# Shaping a minibinder against superoxide dismutase

A tryptophan, with its broad, flat ring, is the most distinctive residue of this site on a superoxide dismutase from Gammaproteobacteria. It sits on a helical face that adjoins a short strand. The binder is a 70-residue miniprotein with three helices.

Target sequence: MKIFAISYRPPGTTEAAKEPQKIPEAYRAWELYKSGVFREMHWRADGKPGVVLVLECDTVDQAHEALNSLPMVIGGTLAFDVIPVGPYDHFDRLFREEFLG

Starting binder: SEEERERLAREAVEMVLRRLKEGLKKGELEKTADKLIKWAIEEFMDDQAIMMEAWGAIFEYLEEEKKKAQ

In silico complex, binder last:
Amino acid sequence: MKIFAISYRPPGTTEAAKEPQKIPEAYRAWELYKSGVFREMHWRADGKPGVVLVLECDTVDQAHEALNSLPMVIGGTLAFDVIPVGPYDHFDRLFREEFLG
Amino acid sequence: SEEERERLAREAVEMVLRRLKEGLKKGELEKTADKLIKWAIEEFMDDQAIMMEAWGAIFEYLEEEKKKAQ
């Protein structure tokens, strides 16, 4: 199952609070990447701070478990909107109805 | 190209390991590792596979050195 996770900064977060979490965060993110749970990691380029992650998990609960293991999430300086996705199926319906008719 | 990315990843890993070894000899291993983690972010911002290879080399080197100290 493919899952998008879009980060946001919890209210009251400071750079000072994030600084000691940065190296432990990198280590945990690397572990999750190596295991195949974090498939892609992208910095946001829309003017907001943070990341967009693409995860591969069997369930949404597993995605939450992985994200909740991140030091910055544990420490309250990072949070995620979790969006499970599926294949785009409008082309499948189009091909089935249009080419068979 | 994917071949170019693989070459860049190998070069990044080689450079990282050389710098870590130098840092270890100077008693500055942790400081050197922190700098290289941050360097890889900036250098490979648009190519996370290469960034991850560089981070992997750093974290694996640190883990091996921890085992030797035990």
């Amino acid at each position: 199952m493919k899952i998008f996770a879009i980060s946001y900064r919890p209210p009251g977060t400071t750079e000072a609070a994030k600084e000691p979490q940065k190296i432990p965060e990198a280590y945990r993110a690397w572990e999750l990447y190596k295991s195949g749970v974090f498939r892609e990691m992208h910095w946001r380029a829309d003017g907001k701070p943070g990341v967009v992650l693409v995860l591969e998990c069997d369930t949404v609960d597993q995605a939450h478990e992985a994200l909740n293991s991140l030091p910055m999430v544990i420490g309250g300086t990072l949070a995620f909107d979790v969006i499970p996705v599926g294949p785009y199926d409008h082309f499948d319906r189009l091909f089935r109805e249009e080419f068979l008719g | 190209s994917e071949e170019e990315r693989e070459r860049l990843a190998r070069e990044a890993v080689e450079m990282v390991l050389r710098r870590l070894k130098e840092g270890l000899k100077k008693g500055e291993l942790e400081k050197t590792a922190d700098k290289l983690i941050k360097w890889a972010i900036e250098e490979f911002m648009d190519d996370q596979a290469i960034m991850m290879e560089a981070w992997g080399a750093i974290f694996e080197y640190l883990e091996e050195e921890k085992k030797k100290a035990q």

The binder's second helix initially lies against the target's Glu19 and Ile23. Its third helix covers the target's Trp30 and neighbouring helical residues, and reaches the strand at Glu40 and Met41.

Every structure here is a model, and every effect on binding comes from a calculated score rather than from the bench. Each candidate is made from the baseline, the best design so far, and compared with it. Swaps are always in the binder.

## Ile41 to Lys and Glu60 to Ala

Ile41, on the second helix, grazes the target's Trp43, while Glu60, on the third, rests against the target's Trp30. What happens when they become Lys and Ala?

The pair is predicted to be deleterious, and the baseline stays. No reliable binding arrangement emerges. A new charge near Trp43 or reduced cover for Trp30 could be responsible.

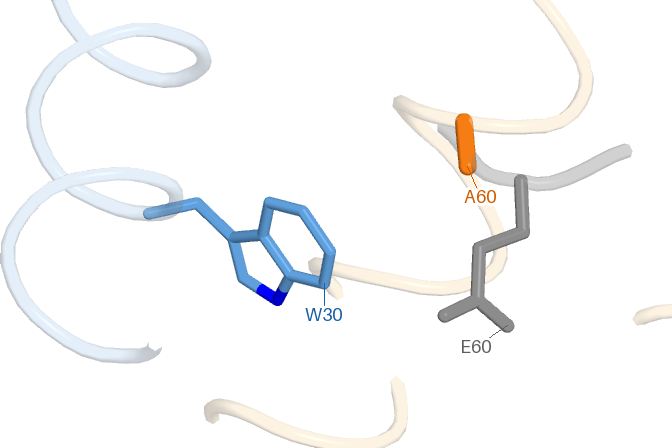
Glu60 to Ala beside the target's Trp30, with the old side chain gray, the new one orange and target residues blue, as in all the close-ups. In every panel, a dashed line is a polar contact in that particular model; the text goes by what most predictions agree on, which may be fewer bonds.

## Ile41 to Met and Gln48 to Thr

Gln48, on the third helix, lies against the target's Glu40 and Met41 and hydrogen-bonds to that methionine's backbone. How does Thr fare here, with Met replacing Ile41 at the edge of the target's Trp43?

Predicted affinity rises, and both swaps enter the baseline. Thr48 keeps the backbone hydrogen bond and touches the target's Met41 and Trp43. The binder's new Met41 only grazes Trp43, but its loop residue Met45 gains a backbone hydrogen bond to that tryptophan. A shorter side chain at 48 may let the binder settle closer to the strand, though neither swap is tested alone.

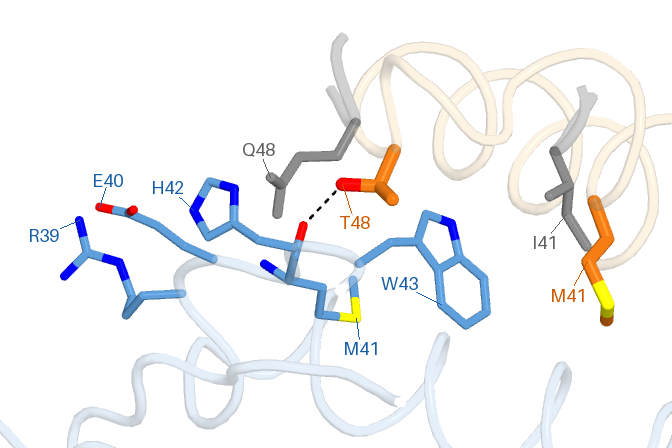
Gln48 to Thr and Ile41 to Met, with the target's Arg39 through Trp43.

## Phe59 to Leu and Glu63 to Arg

On the third helix, Phe59 presses against the target's Ala26, Tyr27 and Trp30, while Glu63 hydrogen-bonds to Tyr27 and touches Trp30. What do Leu and Arg do in their places?

The modelled interaction gets much weaker, with no dependable placement of the binder, and both swaps are dropped. Leu may cover this aromatic patch less well than a flat ring, although the charge reversal could also contribute.

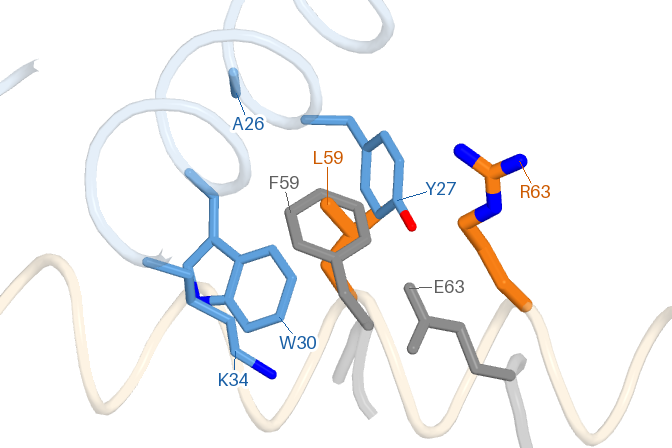
Phe59 to Leu and Glu63 to Arg, with the target's Ala26, Tyr27, Trp30 and Lys34.

## Met52 to Val and Phe59 to Tyr

Met52, on the third helix, contacts the target's Trp30, Tyr33 and Met41. What if it becomes Val while Phe59, on the other side of Trp30, becomes Tyr?

This candidate is far inferior by the score and is set aside. Its position on the target is uncertain. Val probably lacks the reach of Met, and Tyr brings a hydroxyl that may find no partner.

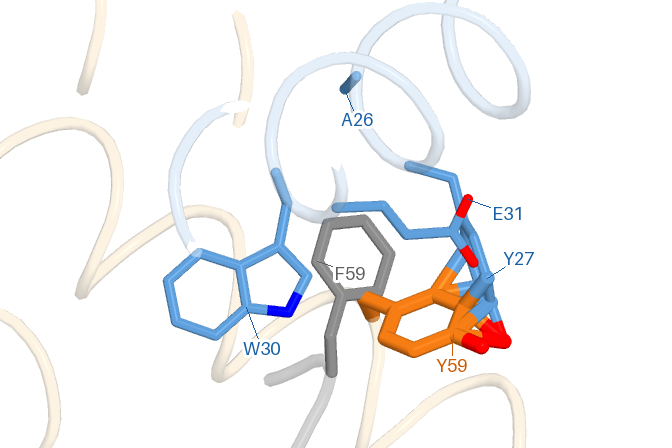
Phe59 to Tyr, with the target's Ala26, Tyr27, Trp30 and Glu31.

## Asp34 to Leu and Ala54 to Val

Asp34, on the second helix, touches the target's Ile23, and Ala54, on the third, has no lasting target contact. What comes of making them Leu and Val?

The swaps are predicted to be roughly neutral and are not kept. Leu34 contacts the target's Lys22 and Ile23, while Val54 stays out of contact. The binder shifts, moving its Ile37 from Ile23 to Ala26 and bringing its Thr48 against Tyr33. Its Lys38 loses a salt bridge to the target's Glu19 and ends up near Lys22, where repulsion may cancel any gain in packing.

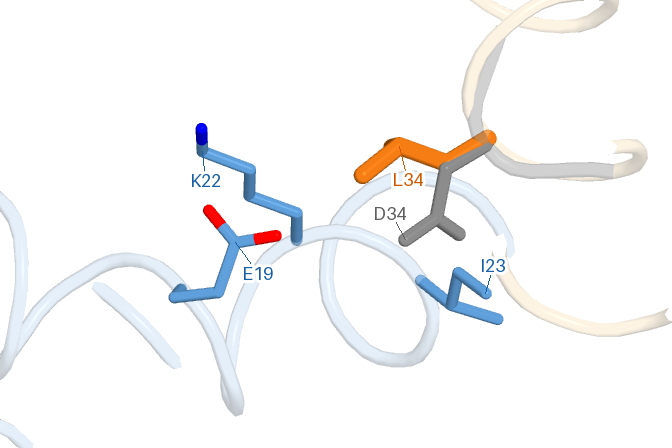
Asp34 to Leu, with the target's Glu19, Lys22 and Ile23 and the old binder laid onto the new pose.

## Asp34 to Met and Met52 to Val

What if Asp34, beside the target's Ile23, becomes Met, and Met52, against the target's Trp30, Tyr33 and Met41, becomes Val?

Predicted affinity falls sharply, so the baseline stands. No convincing complex is found. Val52 has now appeared in two such candidates with different partners, which makes it the likelier cause.

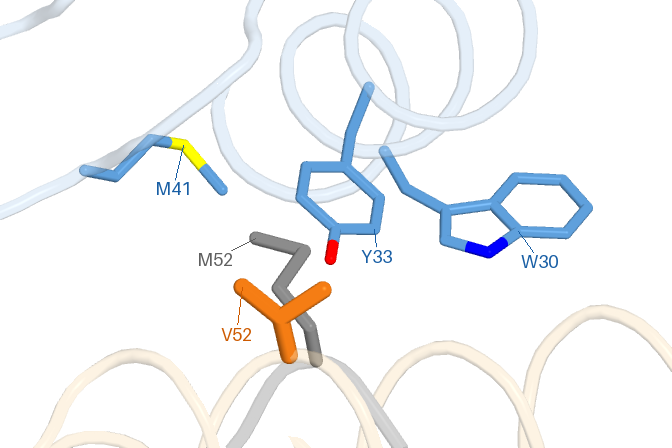
Met52 to Val, with the target's Trp30, Tyr33 and Met41.

## Met41 to Arg

The binder's Met41 makes only slight contact with the target's Trp43. How does Arg compare?

This lone swap is predicted to be strongly deleterious and is discarded. The model cannot place the binder with confidence. So light a contact hardly explains the loss, but together with the earlier Lys it suggests that a positive charge fits poorly here.

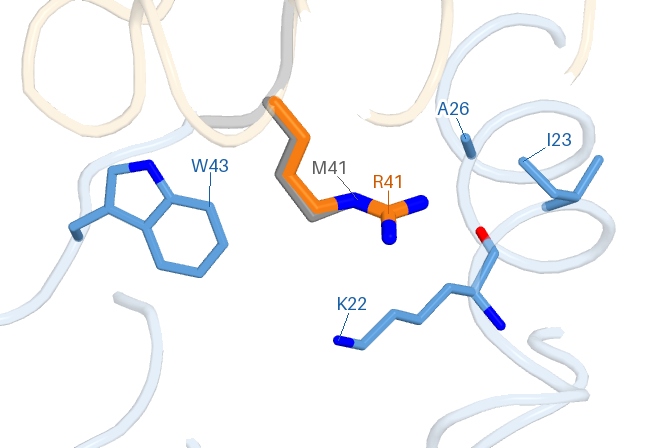
Met41 to Arg, laid onto the earlier design's pose, with the target's Lys22, Ile23, Ala26 and Trp43.

## Asp34 to Leu and Lys38 to Glu

On the second helix, Asp34 and Lys38 both touch the target's Ile23, and Lys38 forms a salt bridge with its Glu19. What follows when they become Leu and Glu?

The modelled interaction gets stronger, giving a new baseline. Leu34 lies against the target's Lys22 and Ile23, and Glu38 forms a salt bridge with Lys22. The binder again shifts: its Ile37 moves to Ala26, its Thr48 gains Tyr33 and Glu40, and its Met45 gives up the hydrogen bond to Trp43. Where the earlier Leu34 candidate left like charges side by side, this one has an attraction, which probably accounts for the difference.

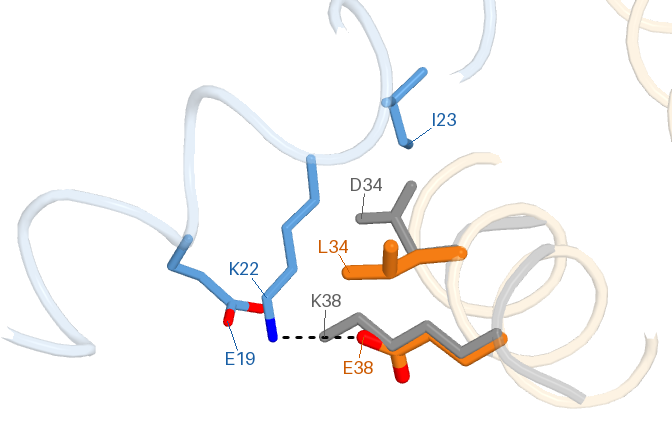
Asp34 to Leu and Lys38 to Glu, with the target's Glu19, Lys22 and Ile23 and the old binder laid onto the new pose.

## Ala12 to Gly and Met52 to Phe

Ala12, on the first helix, makes no regular contact with the target, whereas Met52 meets its Trp30, Tyr33 and Met41. How do Gly and Phe perform?

The candidate is superior by the score, and both swaps are carried forward. Phe52 keeps the methionine's partners and adds the target's Ala29, although the binder's Thr48 stops packing against the target's Met41. Gly12 remains out of contact, so fuller filling of this hydrophobic patch is the plausible, though unproven, explanation.

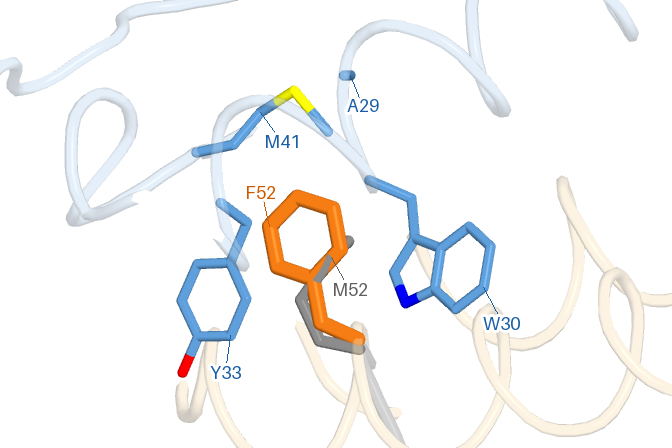
Met52 to Phe, with the target's Ala29, Trp30, Tyr33 and Met41.

## Glu38 to Arg and Phe52 to Ile

Glu38 pairs with the target's Lys22, and Phe52 spans its Ala29, Trp30, Tyr33 and Met41. What is the effect of Arg and Ile?

Predicted affinity falls a long way, and neither swap survives. Arg38 lies against the target's Trp43, with the salt bridge gone, while Ile52 reaches only Trp30 and Tyr33. The binder's Trp55 moves from Ala26 to Ala29 and Trp30, and its Thr48 loses the hydrogen bond to the strand. Both the lost charge pair and the thinner packing may matter.

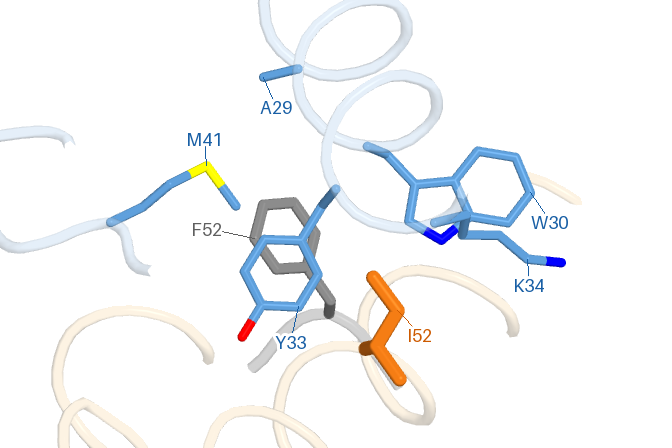
Phe52 to Ile, with the target's Ala29, Trp30, Tyr33, Lys34 and Met41.

## Ile37 to Pro and Glu42 to Ala

On the second helix, Ile37 sits against the target's Ala26 and Glu42 brushes its Trp43. What happens with Pro and Ala?

The result is far inferior by the score, leaving the baseline unchanged. No trustworthy arrangement is obtained. Proline lacks the backbone NH that helical hydrogen bonding needs, so it may distort this helix.

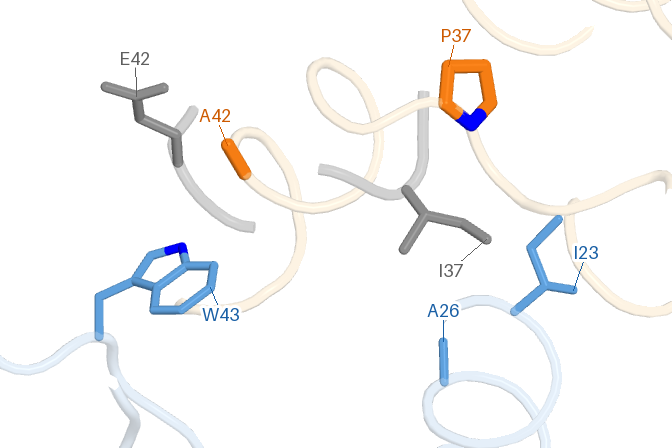
Ile37 to Pro and Glu42 to Ala, laid onto the earlier design's pose, with the target's Ile23, Ala26 and Trp43.

## Met45 to Lys

Met45, in the loop between the second and third helices, now has no consistent target contact. Does Lys make a difference?

It is predicted to be beneficial and joins the baseline. Lys45 only skims the target's Trp43, so the contacts leave the gain unexplained.

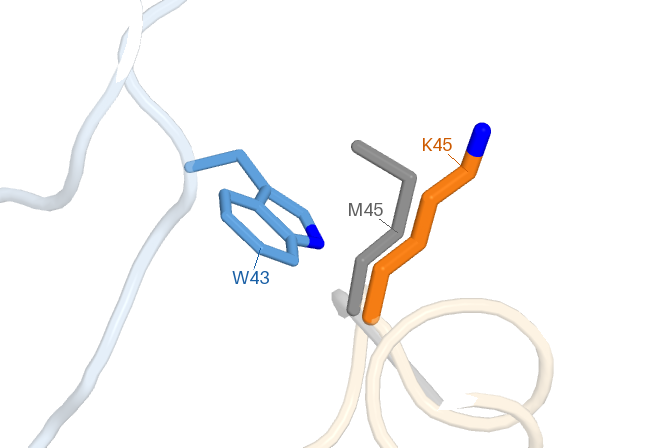
Met45 to Lys, beside the target's Trp43.

## Ile37 to Met and Lys45 to Tyr

Ile37 contacts the target's Ala26, and Lys45 lightly touches its Trp43. How do Met and Tyr compare?

The modelled interaction gets weaker, and the swaps are left behind. Met37 still meets Ala26, Tyr45 makes a backbone hydrogen bond with the target's His42, and the Met41 residues of the two chains touch. However, the binder's Glu38 loses its salt bridge, Phe52 loses the target's Ala29, and Glu60 loses Trp30. These losses apparently outweigh the gains along the strand.

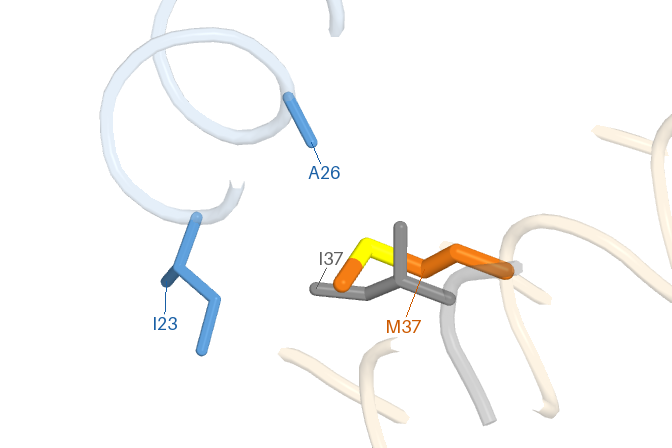
Ile37 to Met, with the target's Ile23 and Ala26.

## Ala49 to Lys and Phe52 to Leu

Ala49, on the third helix, grazes the target's Tyr33, next to the patch that Phe52 covers. What if they become Lys and Leu?

The pair is predicted to be highly deleterious and is not adopted. Lys49 likewise grazes Tyr33, while Leu52 holds the target's Tyr33 and Met41 but misses Ala29 and Trp30. The binder's Ile37 gains Ile23, but Thr48 and Trp55 lose packing on the strand. Leu, like Ile, seems unable to span the patch.

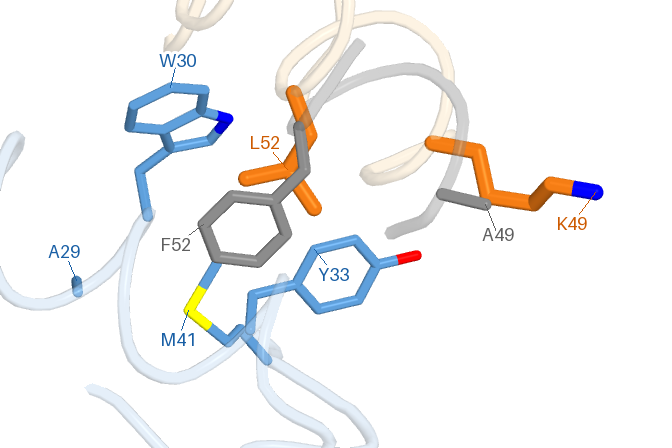
Phe52 to Leu and Ala49 to Lys, with the target's Ala29, Trp30, Tyr33 and Met41.

## Glu60 to Val

Glu60 leans on the target's Trp30. What does Val change?

Predicted affinity stays about level, so Glu remains. Val60 touches the same ring, suggesting that this contact needs no charge.

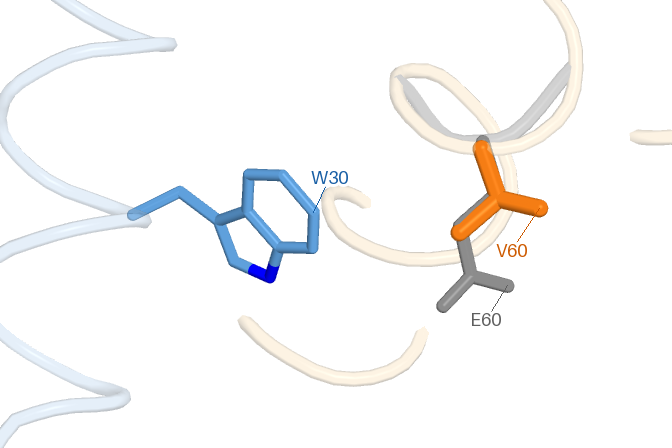
Glu60 to Val, beside the target's Trp30.

## Glu63 to Ile

Glu63 hydrogen-bonds to the target's Tyr27. What happens with Ile, whose side chain cannot?

The swap is predicted to be essentially neutral and is not retained. Ile63 just brushes the target's Tyr27 and Trp30. The hydrogen bond seems to add little, perhaps because water competes for it.

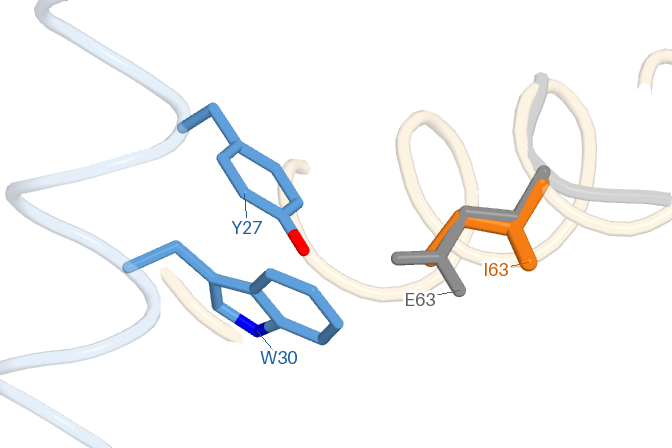
Glu63 to Ile, with the target's Tyr27 and Trp30.

## Phe52 to Tyr and Phe59 to Trp

Phe52 and Phe59 both contact the target's Trp30, the former also reaching Tyr33 and the latter Tyr27. How do Tyr and Trp fare in their places?

Predicted affinity falls steeply, and both phenylalanines stay. The binder finds no well-defined seat. The added hydroxyl or the larger ring may crowd a close fit, so aromatic character alone seems insufficient.

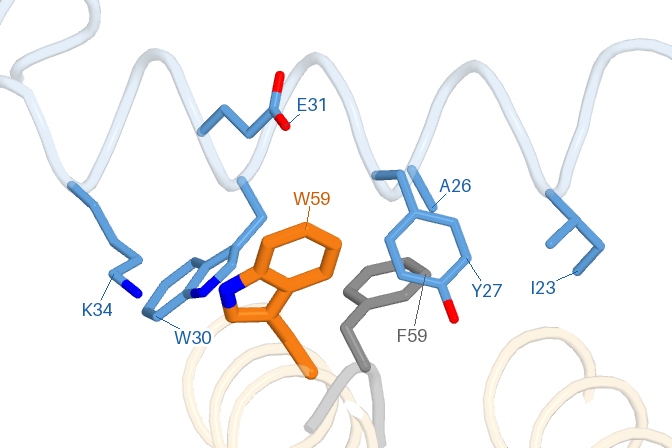
Phe59 to Trp, with the target's Ile23, Ala26, Tyr27, Trp30, Glu31 and Lys34.

## Glu30 to Met and Glu63 to Asp

Glu30, on the second helix, touches the target's Ile23, while Glu63 bonds to its Tyr27. What do Met and Asp bring?

The modelled interaction hardly changes, and the baseline holds. Met30 still touches Ile23 and Asp63 still hydrogen-bonds to Tyr27, consistent with both positions being tolerant.

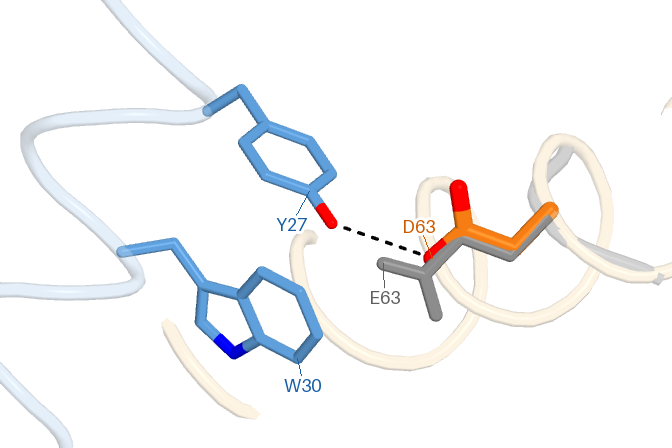
Glu63 to Asp, with the target's Tyr27 and Trp30.

## The resulting design

The best design is the baseline reached with Met45 to Lys, and it also carries Gly12, Leu34, Glu38, Met41, Thr48 and Phe52. It is far superior to the start by the score, and its interface is predicted with confidence.

Final binder: SEEERERLAREGVEMVLRRLKEGLKKGELEKTALKLIEWAMEEFKDDTAIMFEAWGAIFEYLEEEKKKAQ

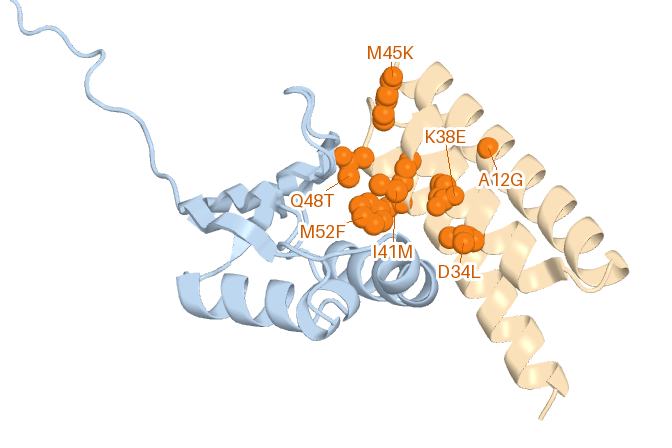
The whole final complex, with the target pale blue, the binder pale orange and side chains that differ from the start as orange spheres.

## What this target wants

The predictions favor a hydrophobic centre around the target's Trp30. Binder Phe52 covers Ala29, Trp30, Tyr33 and Met41, binder Phe59 covers Ala26, Tyr27 and Trp30, and binder Trp55, never varied, lies between them. Candidates with Val, Ile, Leu or Tyr at 52, or Leu, Tyr or Trp at 59, all score far lower, though each carries a second swap.

On one flank, the models favor Leu34 combined with Glu38 facing the target's Lys22, and Ile37 against its Ala26. On the other, they favor Thr48 hydrogen-bonding to the target's strand, an uncharged residue such as Met at binder position 41, and Lys in the loop at 45. Binder positions 30, 60 and 63 accept some variety with little predicted effect.

The predictions argue against positive charge at binder position 41, or at 38 once Leu34 is present, against proline within the second helix, and against new edge contacts that come at the expense of the centre.